# Shaping a nanobody against a Lysinibacillus LXG domain

How can one binding surface cover greasy side chains while also satisfying the polar groups scattered among them? That is the problem at this site on an LXG domain-containing protein from Lysinibacillus, where leucines, isoleucines and methionines lie alongside amides, acids and exposed backbone.

Target sequence: MYSIANFKILVDKQAEIDKIYQQCTHIIESTVTPKLQAEVDRLLKLIEDKLSKQGFTVTKTSTGLIANYQEATINVDKHSKNLEEWFYINLNSYAKDQVGIVLDMSPIMMPRISNQLDGYTDIIEQMTDTLKQAKSLQKACTNPTFIYKTQGNKVFQSAQDVVDYYFQA

Starting nanobody (VHH): EVQLVESGGGLVQPGGSLRLSCAASGFTFSKYHMSWVRQAPGKGLEWIGRIYSFGYAEYNPSLQSLVTISRDNSKNTLYLQMNSLRAEDTATYYCARNGRYNPNEMDYWGQGTTVTVSS

This is the structural model for those sequences.
């Protein structure tokens, strides 16, 4: 049974967590989403410019771009992820890879891998940990920066580095 | 009563894609964070990721490029999109509900759906 003092602590932490989650929704819509779109536009522009200089005819699509050179086709096609933008990069049937623009959050506390408790867990401690995670998310969303990841978890700090990796002449 | 029912498993070729669904009932879905977890034959549980009630998803770094978690709160449904599937992605996939104020714990689990990646 909880004491009245402990009950007040729980209620205060619940209210604070709910407030942070609500603020994250607003920050994501007002700040993260537009900046992520700007990163998408920058990457696609750099890819278009690079491939055009290499003699490809580049056509914009609703989800990315297609570049053609004789029988060669390069398809860069977006698929949605929650607050990440991932692209398939396909060179006909020869190569298939993915690159993602991902919110730079380091390091995220990994959740417990097991569905089993390691003994008795205090609910106040659980909510304190949850509050820490919520604050970390809020901080990352308030001043968002992005990194670029490949399917094999290679990480780049700029769109130009991604272009150099995939489309080096 | 809380129920989570996964569907969409089956046989898929390497390099293929598959979308799993989890139908939720017996609770206010839009207020809860949700997780996907998998278990390969003879292996332990591997957390795939979590989607918060407000739509932000966090992923196991080893799987981040291969999976997408989404939700449709109007349909009480959780989704897992898997791409570029490999033989090691063969597993039983579970959806699970996270504690509303304890996202590191899962209090209800579905029965699982089996995905086999084989040529």
């Amino acid at each position: 049974m909880y004491s009245i003092a402990n009950f007040k602590i729980l209620v205060d932490k619940q209210a604070e967590i709910d407030k942070i989650y609500q603020q994250c929704t607003h920050i994501i819509e007002s700040t993260v989403t537009p900046k992520l779109q700007a990163e998408v536009d920058r990457l696609l522009k750099l890819i278009e410019d690079k491939l055009s200089k290499q003699g490809f005819t580049v056509t914009k699509t609703s989800t990315g771009l297609i570049a053609n050179y004789q029988e060669a086709t390069i398809n860069v096609d977006k698929h949605s992820k929650n607050l990440e933008e991932w692209f398939y990069i396909n060179l006909n049937s020869y190569a298939k890879d993915q690159v993602g623009i991902v919110l730079d959050m380091s390091p995220i506390m990994m959740p417990r891998i097991s569905n089993q408790l390691d003994g008795y867990t205090d609910i106040i401690e659980q909510m304190t940990d949850t509050l820490k995670q919520a604050k970390s998310l809020q901080k990352a969303c308030t001043n968002p920066t992005f990194i670029y990841k490949t399917q094999g978890n290679k990480v780049f700090q700029s769109a130009q580095d991604v272009v150099d990796y995939y489309f080096q002449a | 009563e809380v129920q989570l029912v996964e569907s969409g498993g089956g046989l898929v070729q390497p390099g293929g894609s598959l979308r799993l669904s989890c139908a939720a009932s017996g609770f206010t879905f839009s207020k809860y964070h949700m997780s996907w977890v998998r278990q390969a034959p003879g292996k332990g549980l591997e957390w795939i990721g979590r989607i918060y009630s407000f739509g932000y998803a966090e992923y196991n770094p080893s799987l981040q490029s291969l999976v997408t978690i989404s939700r449709d709160n109007s349909k009480n449904t959780l989704y897992l999109q898997m791409n570029s599937l490999r033989a090691e992605d063969t597993a039983t996939y579970y959806c699970a509900r996270n504690g509303r104020y304890n996202p590191n714990e899962m209090d209800y689990w579905g029965q699982g759906t089996t995905v086999t990646v084989s040529s």

All structures and binding effects described here are computed, and only experiments could confirm them. Residues are numbered sequentially along each chain, without an antibody numbering scheme. Every change is in the binder, and each variant is compared with the baseline, the best design up to that point.

## CDR2 and the hydrophobic patch

What does Tyr56→Ile do in CDR2?

Result: The change is predicted to be advantageous and enters the baseline. Tyr56 lies against target Leu83, Met105 and Leu137. Isoleucine keeps those partners and adds target Ile28 and Leu103, suggesting that a compact aliphatic group fits this patch better than a phenol. The binder also shifts: its Arg50 gains a hydrogen bond to the backbone of target Met109, while its His33 loses one to target Tyr21.

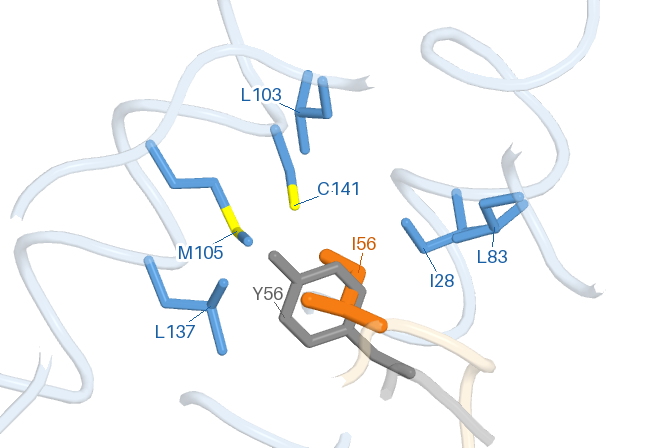
Tyr56→Ile, with the old side chain in gray, the new one in orange, and target residues including Ile28, Leu83, Leu103 and Leu137 in blue. Dashes in these pictures mark polar contacts in a single prediction; the discussion ignores those that don't recur across predictions.

How does Tyr52→His + Glu58→Ile fare in the same loop?

Result: The pair is predicted to be strongly damaging. Tyr52 rests against target Tyr21 and Leu137 and hydrogen-bonds to target Gln133, whereas histidine offers only a hydrogen bond to target Tyr21. Ile58 keeps the glutamate's contact with target Ile108 and adds target Pro111, but the binder moves and loses its Arg50 hydrogen bond. The smaller ring may bridge the helices poorly, though either change could be responsible.

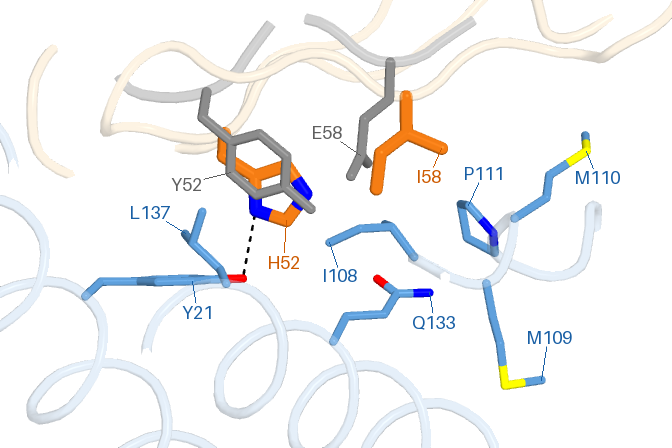
Tyr52→His + Glu58→Ile, with target Tyr21, Ile108, Pro111, Gln133 and Leu137.

## CDR3 and CDR2 along the helices

What follows from Arg100→Lys + Glu105→Leu in CDR3?

Result: This variant is predicted to be advantageous, and both changes carry forward. Arg100 gives up a salt bridge with target Asp18, and lysine merely grazes target Tyr21. Glu105 has no stable partner in the baseline, and leucine only brushes target Gln116 and Gln126. These contacts do not explain the gain. It may be indirect, since binder Tyr101 now hydrogen-bonds to target Asp18, and binder Tyr59 to target Glu84.

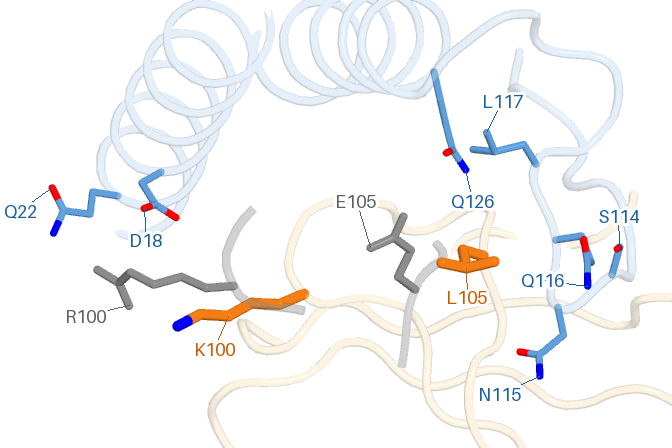
Arg100→Lys + Glu105→Leu, with target Asp18, Gln116 and Gln126.

What is the effect of Ile56→Leu + Pro103→Ala, spanning both loops?

Result: Predicted to be advantageous, this pair becomes the new baseline. Leu56 retains target Leu83, Leu103, Met105 and Leu137 while releasing target Ile28 and Cys141. In CDR3, proline's contact with target Thr130 gives way to a hydrogen bond between the alanine backbone and target Tyr21. Removing proline frees a backbone NH and may let the loop settle, but neither change can be credited alone.

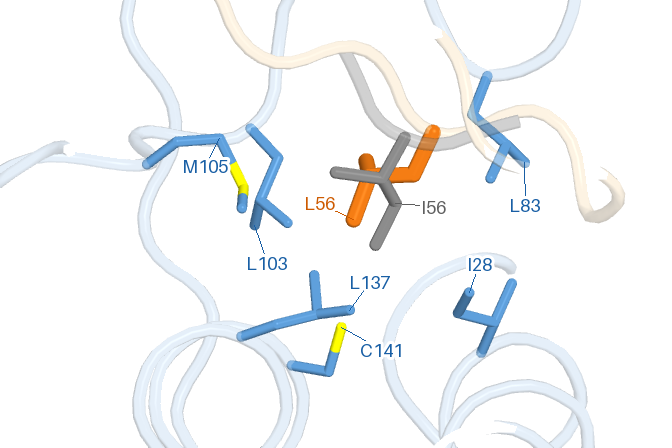
Ile56→Leu among target Ile28, Leu83, Leu103, Met105, Leu137 and Cys141.

How does CDR3 respond to Ala103→Gln + Leu105→Ala?

Result: The changes are predicted to be tolerated, with essentially no difference, so the baseline stays. Gln103 trades the backbone hydrogen bond with target Tyr21 for one with target Thr130, against which it also rests. Ala105 loses leucine's contact with target Gln126, while binder Tyr101 picks up target Gln14 and Met127. Gains and losses plausibly cancel.

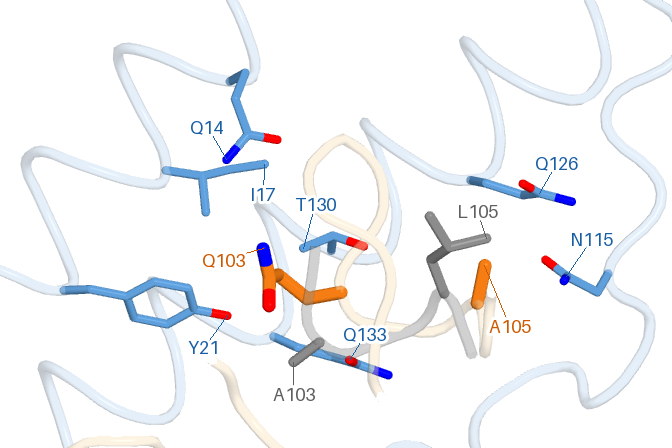
Ala103→Gln + Leu105→Ala, with target Tyr21, Gln126 and Thr130.

What happens with Ile51→Trp + Leu105→Gly?

Result: The prediction is strongly damaging. In CDR2, tryptophan touches target Asn82 just as isoleucine does, so its bulk finds no new partner. Glycine keeps only a trace of the contact with target Gln126, and hydrogen bonds to target Asn82, Glu84 and Asn153 disappear elsewhere. Crowding in CDR2 or a looser CDR3 could be the cause.

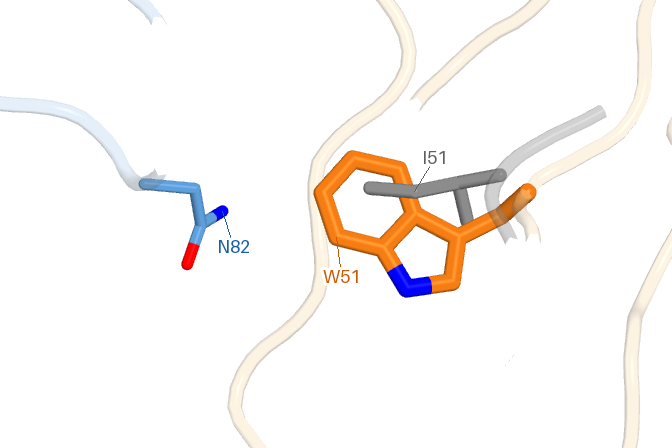
Ile51→Trp beside target Asn82.

How does Tyr52→Leu + Leu105→Ala compare with the baseline?

Result: It is predicted to be strongly damaging. Leu52 scarcely reaches target Leu137 and loses tyrosine's contacts with target Tyr21 and Gln133. Ala105 leaves target Gln126 and just skims target Arg112. Because Ala105 is tolerated in an earlier pairing, the missing ring and hydroxyl at binder position 52 are the likelier cause.

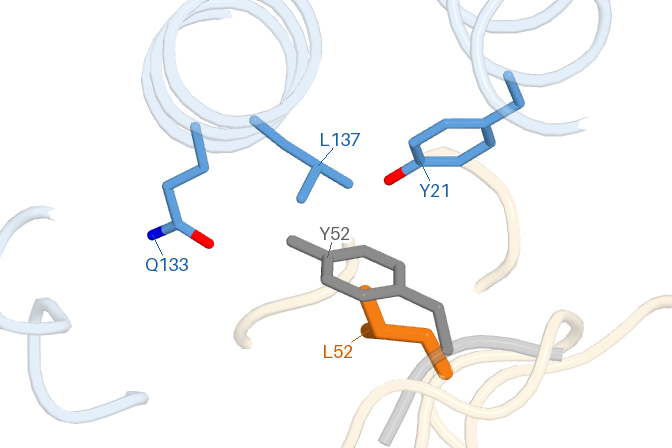
Tyr52→Leu, with target Tyr21, Gln133 and Leu137.

What comes of Arg50→Phe + Ala103→Ser?

Result: Together they are predicted to be strongly damaging. Phenylalanine cannot reproduce arginine's hydrogen bond to the backbone of target Met109, and it leans on target Arg112 instead. The binder repositions, leaving Ser103 faintly touching target Glu84 and Arg112 without alanine's bond to target Tyr21. Binder His33 and Phe54 also leave that tyrosine, so the harm seems to involve the whole binding arrangement.

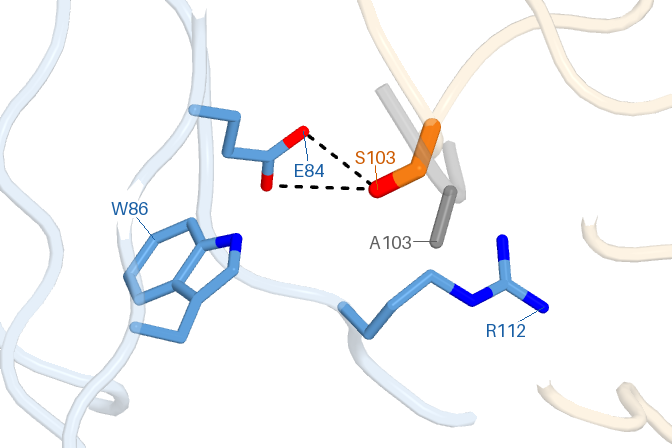
Ala103→Ser near target Glu84, Trp86 and Arg112, with the old binder overlaid on the new pose.

## The hydrophobic patch and target Tyr21

What does Leu56→Tyr + Ala103→Gln do?

Result: This combination is predicted to be damaging. Tyr56 keeps target Leu83 and Leu137 but exchanges target Leu103 and Met105 for target Tyr21 and Ile28 as the binder shifts. Gln103 hydrogen-bonds to target Gln14, replacing alanine's bond to target Tyr21. Since Gln103 is tolerated in another pairing, a poorer fit of tyrosine in the patch is the more plausible explanation.

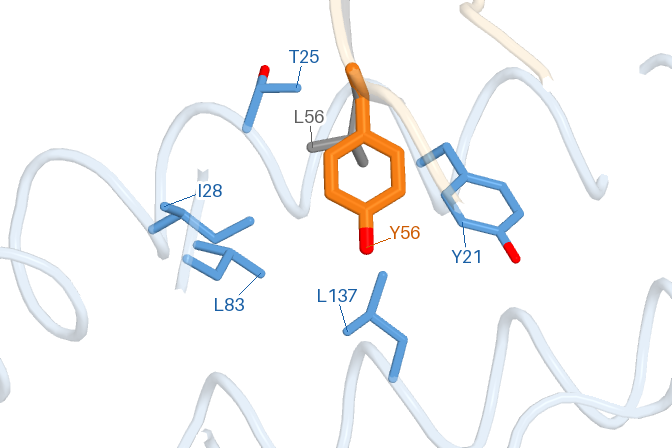
Leu56→Tyr near target Tyr21, Ile28, Leu83 and Leu137, with the old binder overlaid on the new pose.

What if Leu56→Tyr + Ala103→Pro restores two starting residues?

Result: The reversion is predicted to be damaging. Tyr56 holds target Leu83 and Leu137 but misses target Leu103 and Met105, and the pose again moves. Proline returns to target Thr130 at the expense of the backbone hydrogen bond to target Tyr21. Both losses may contribute.

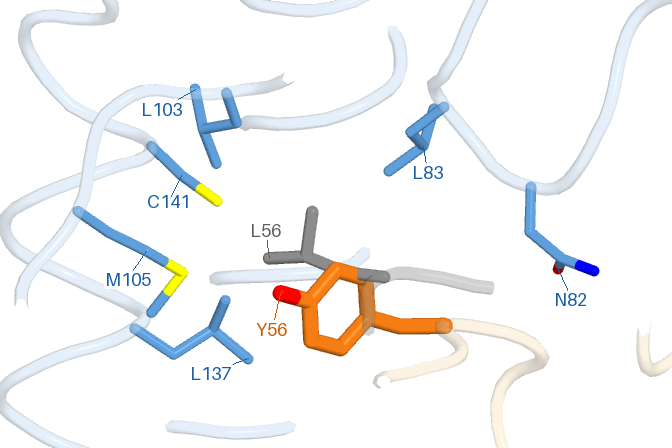
Leu56→Tyr, with target Leu83, Leu103, Met105 and Leu137.

What does Tyr52→Arg do on its own?

Result: This single change is predicted to be strongly damaging. Arginine still reaches target Leu137, but loses both the contact with target Tyr21 and the hydrogen bond to target Gln133. Here the effect belongs to binder position 52 alone. Taken with the histidine and leucine variants, it suggests that the site favors a ring carrying a polar group at tyrosine's reach.

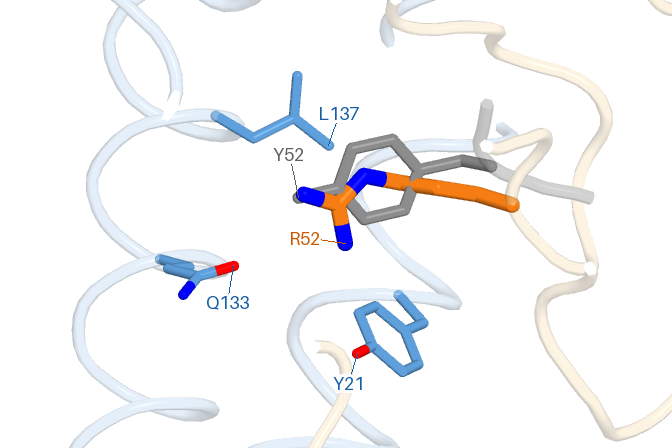
Tyr52→Arg, with target Tyr21, Gln133 and Leu137.

How does Leu56→Tyr + Tyr101→Phe turn out?

Result: A strongly damaging effect is predicted. Tyr56 loses target Leu103, and the binder shifts. In CDR3, Phe101 leaves target Asp18 for target Gln14 and Met127. The penalty exceeds those of the other returns to Tyr56, hinting that the hydroxyl of binder Tyr101 matters, although no variant isolates it.

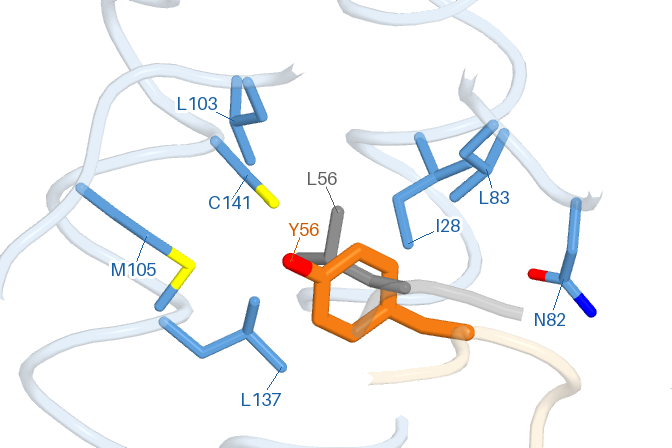
Leu56→Tyr amid target Ile28, Leu83, Leu103, Met105 and Leu137.

What is the outcome of Leu56→Phe + Tyr59→Asn?

Result: The variant is predicted to be strongly damaging. Phenylalanine touches the same target residues as leucine, so lost partners at that position cannot explain it. The shorter Asn59 loses tyrosine's hydrogen bond to target Glu84 and only grazes that residue and target Ile108. This loss may matter, as may the strain of accommodating a rigid ring in the patch.

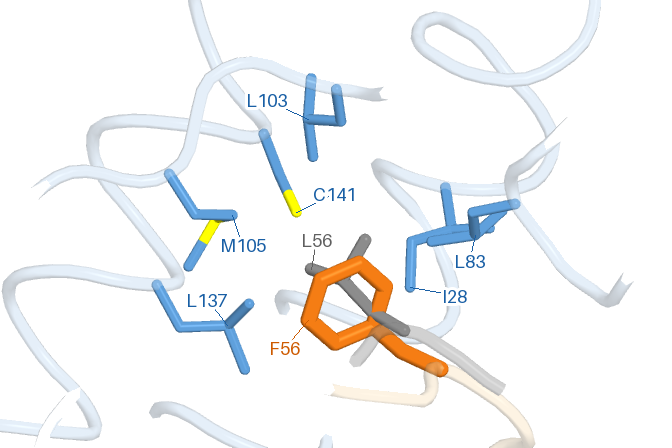
Leu56→Phe, with target Leu83, Leu103, Met105 and Leu137.

How does CDR2 take Phe54→Leu + Ala57→Val?

Result: These changes are predicted to be damaging. Phe54 spans target Tyr21, Cys24, Ile28 and Leu137, whereas leucine reaches only target Ile28. Valine, like alanine, hardly meets target Glu84 and Met105. Binder Tyr52 also loses target Tyr21, so the broad Phe54 ring probably helps organize this part of the interface.

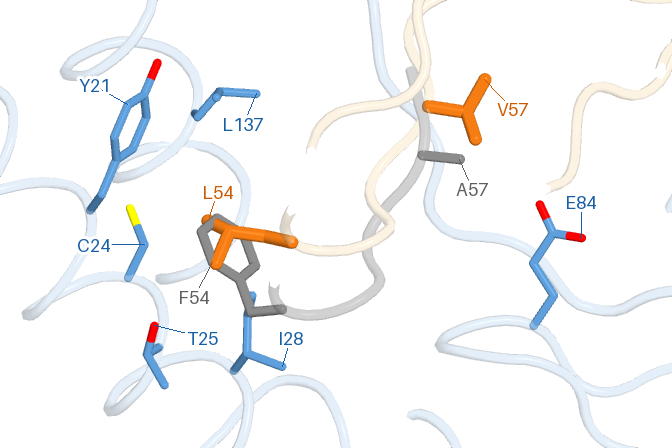
Phe54→Leu + Ala57→Val, with target Tyr21, Cys24, Ile28, Glu84 and Leu137.

## Polar contacts and the target's loops

What follows from Gly55→Glu + Asn102→Ser, in CDR2 and CDR3?

Result: The pair is predicted to be damaging. Glu55 makes fuller contact than glycine with target Asn82 and Leu83. However, Asn102 hydrogen-bonds to target Gln126 and Thr130 and touches target Met127, while serine simply rests against target Gln126. Binder Asn104 also loses its bond to target Thr130. Serine may be too short to sustain this network, though replacing a flexible glycine could also carry a cost.

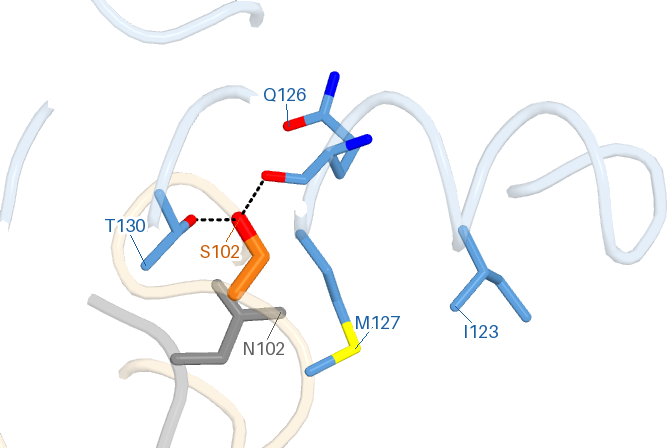
Asn102→Ser, with target Ile123, Gln126, Met127 and Thr130.

What about His33→Ala + Met106→Ile, in CDR1 and CDR3?

Result: The predicted effect is damaging. Alanine gives up histidine's contact with target Tyr21. Met106 lies across target Pro111 and Ile113, but the shorter, branched isoleucine retains only the latter. Each change removes a contact, and their shares of the penalty cannot be separated.

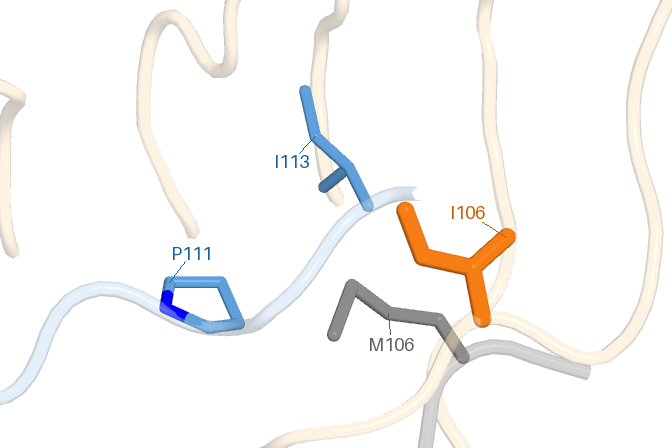
Met106→Ile beside target Pro111 and Ile113.

What happens when Ala57→Trp + Tyr59→Ala relocates an aromatic group within CDR2?

Result: The exchange is predicted to be strongly damaging. Trp57, in place of a scarcely engaged alanine, takes over hydrogen bonding to target Glu84, while Ala59 only brushes target Ile108. Meanwhile binder Tyr52 loses target Tyr21, and binder Phe54 loses target Leu137. Supplying the hydrogen bond from another position apparently does not compensate for disturbed aromatic packing.

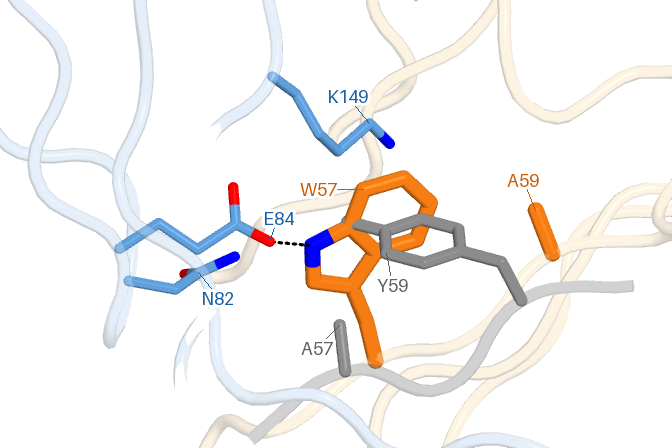
Ala57→Trp + Tyr59→Ala, with target Asn82, Glu84 and Lys149.

## The whole interface

The best design carries Tyr56→Leu + Arg100→Lys + Pro103→Ala + Glu105→Leu. Relative to the start, this set is predicted to be strongly advantageous, and its interface is modelled with confidence.

Final sequence: EVQLVESGGGLVQPGGSLRLSCAASGFTFSKYHMSWVRQAPGKGLEWIGRIYSFGLAEYNPSLQSLVTISRDNSKNTLYLQMNSLRAEDTATYYCARNGKYNANLMDYWGQGTTVTVSS

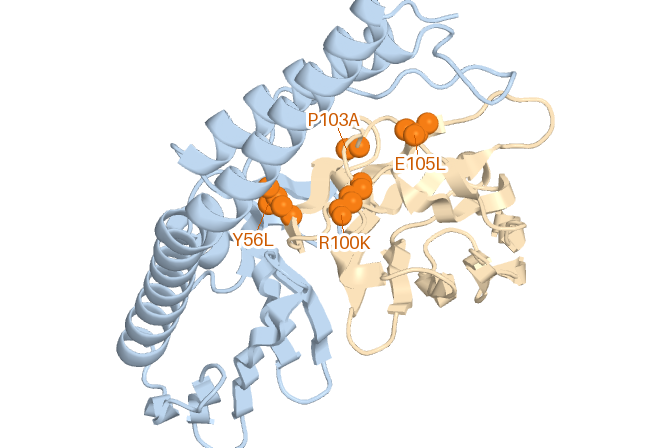
The final complex, with the target in pale blue, the binder in pale orange, and side chains that differ from the start as orange spheres.

The predictions favor a CDR2 that combines aliphatic and aromatic packing. Binder position 56 suits leucine or isoleucine against target Leu83, Leu103, Met105 and Leu137. Binder Tyr52 bridges target Tyr21, Gln133 and Leu137, with binder Phe54 spreading across the same helices.

Paired changes give less certain support for keeping binder Arg50, Tyr59 and Asn102 as hydrogen-bonding partners, His33 and Tyr101 as polar rings, and Met106 as a long hydrophobic contact with the target's loop. In CDR3, Lys100 with Leu105 is favored despite a lost salt bridge, and position 103 accepts alanine, or glutamine when paired with Ala105.

The predictions argue against replacing binder Tyr52 and, more tentatively, against aromatic residues at binder position 56, tryptophan at 51 or 57, and shortening the side chains that reach the target's polar groups.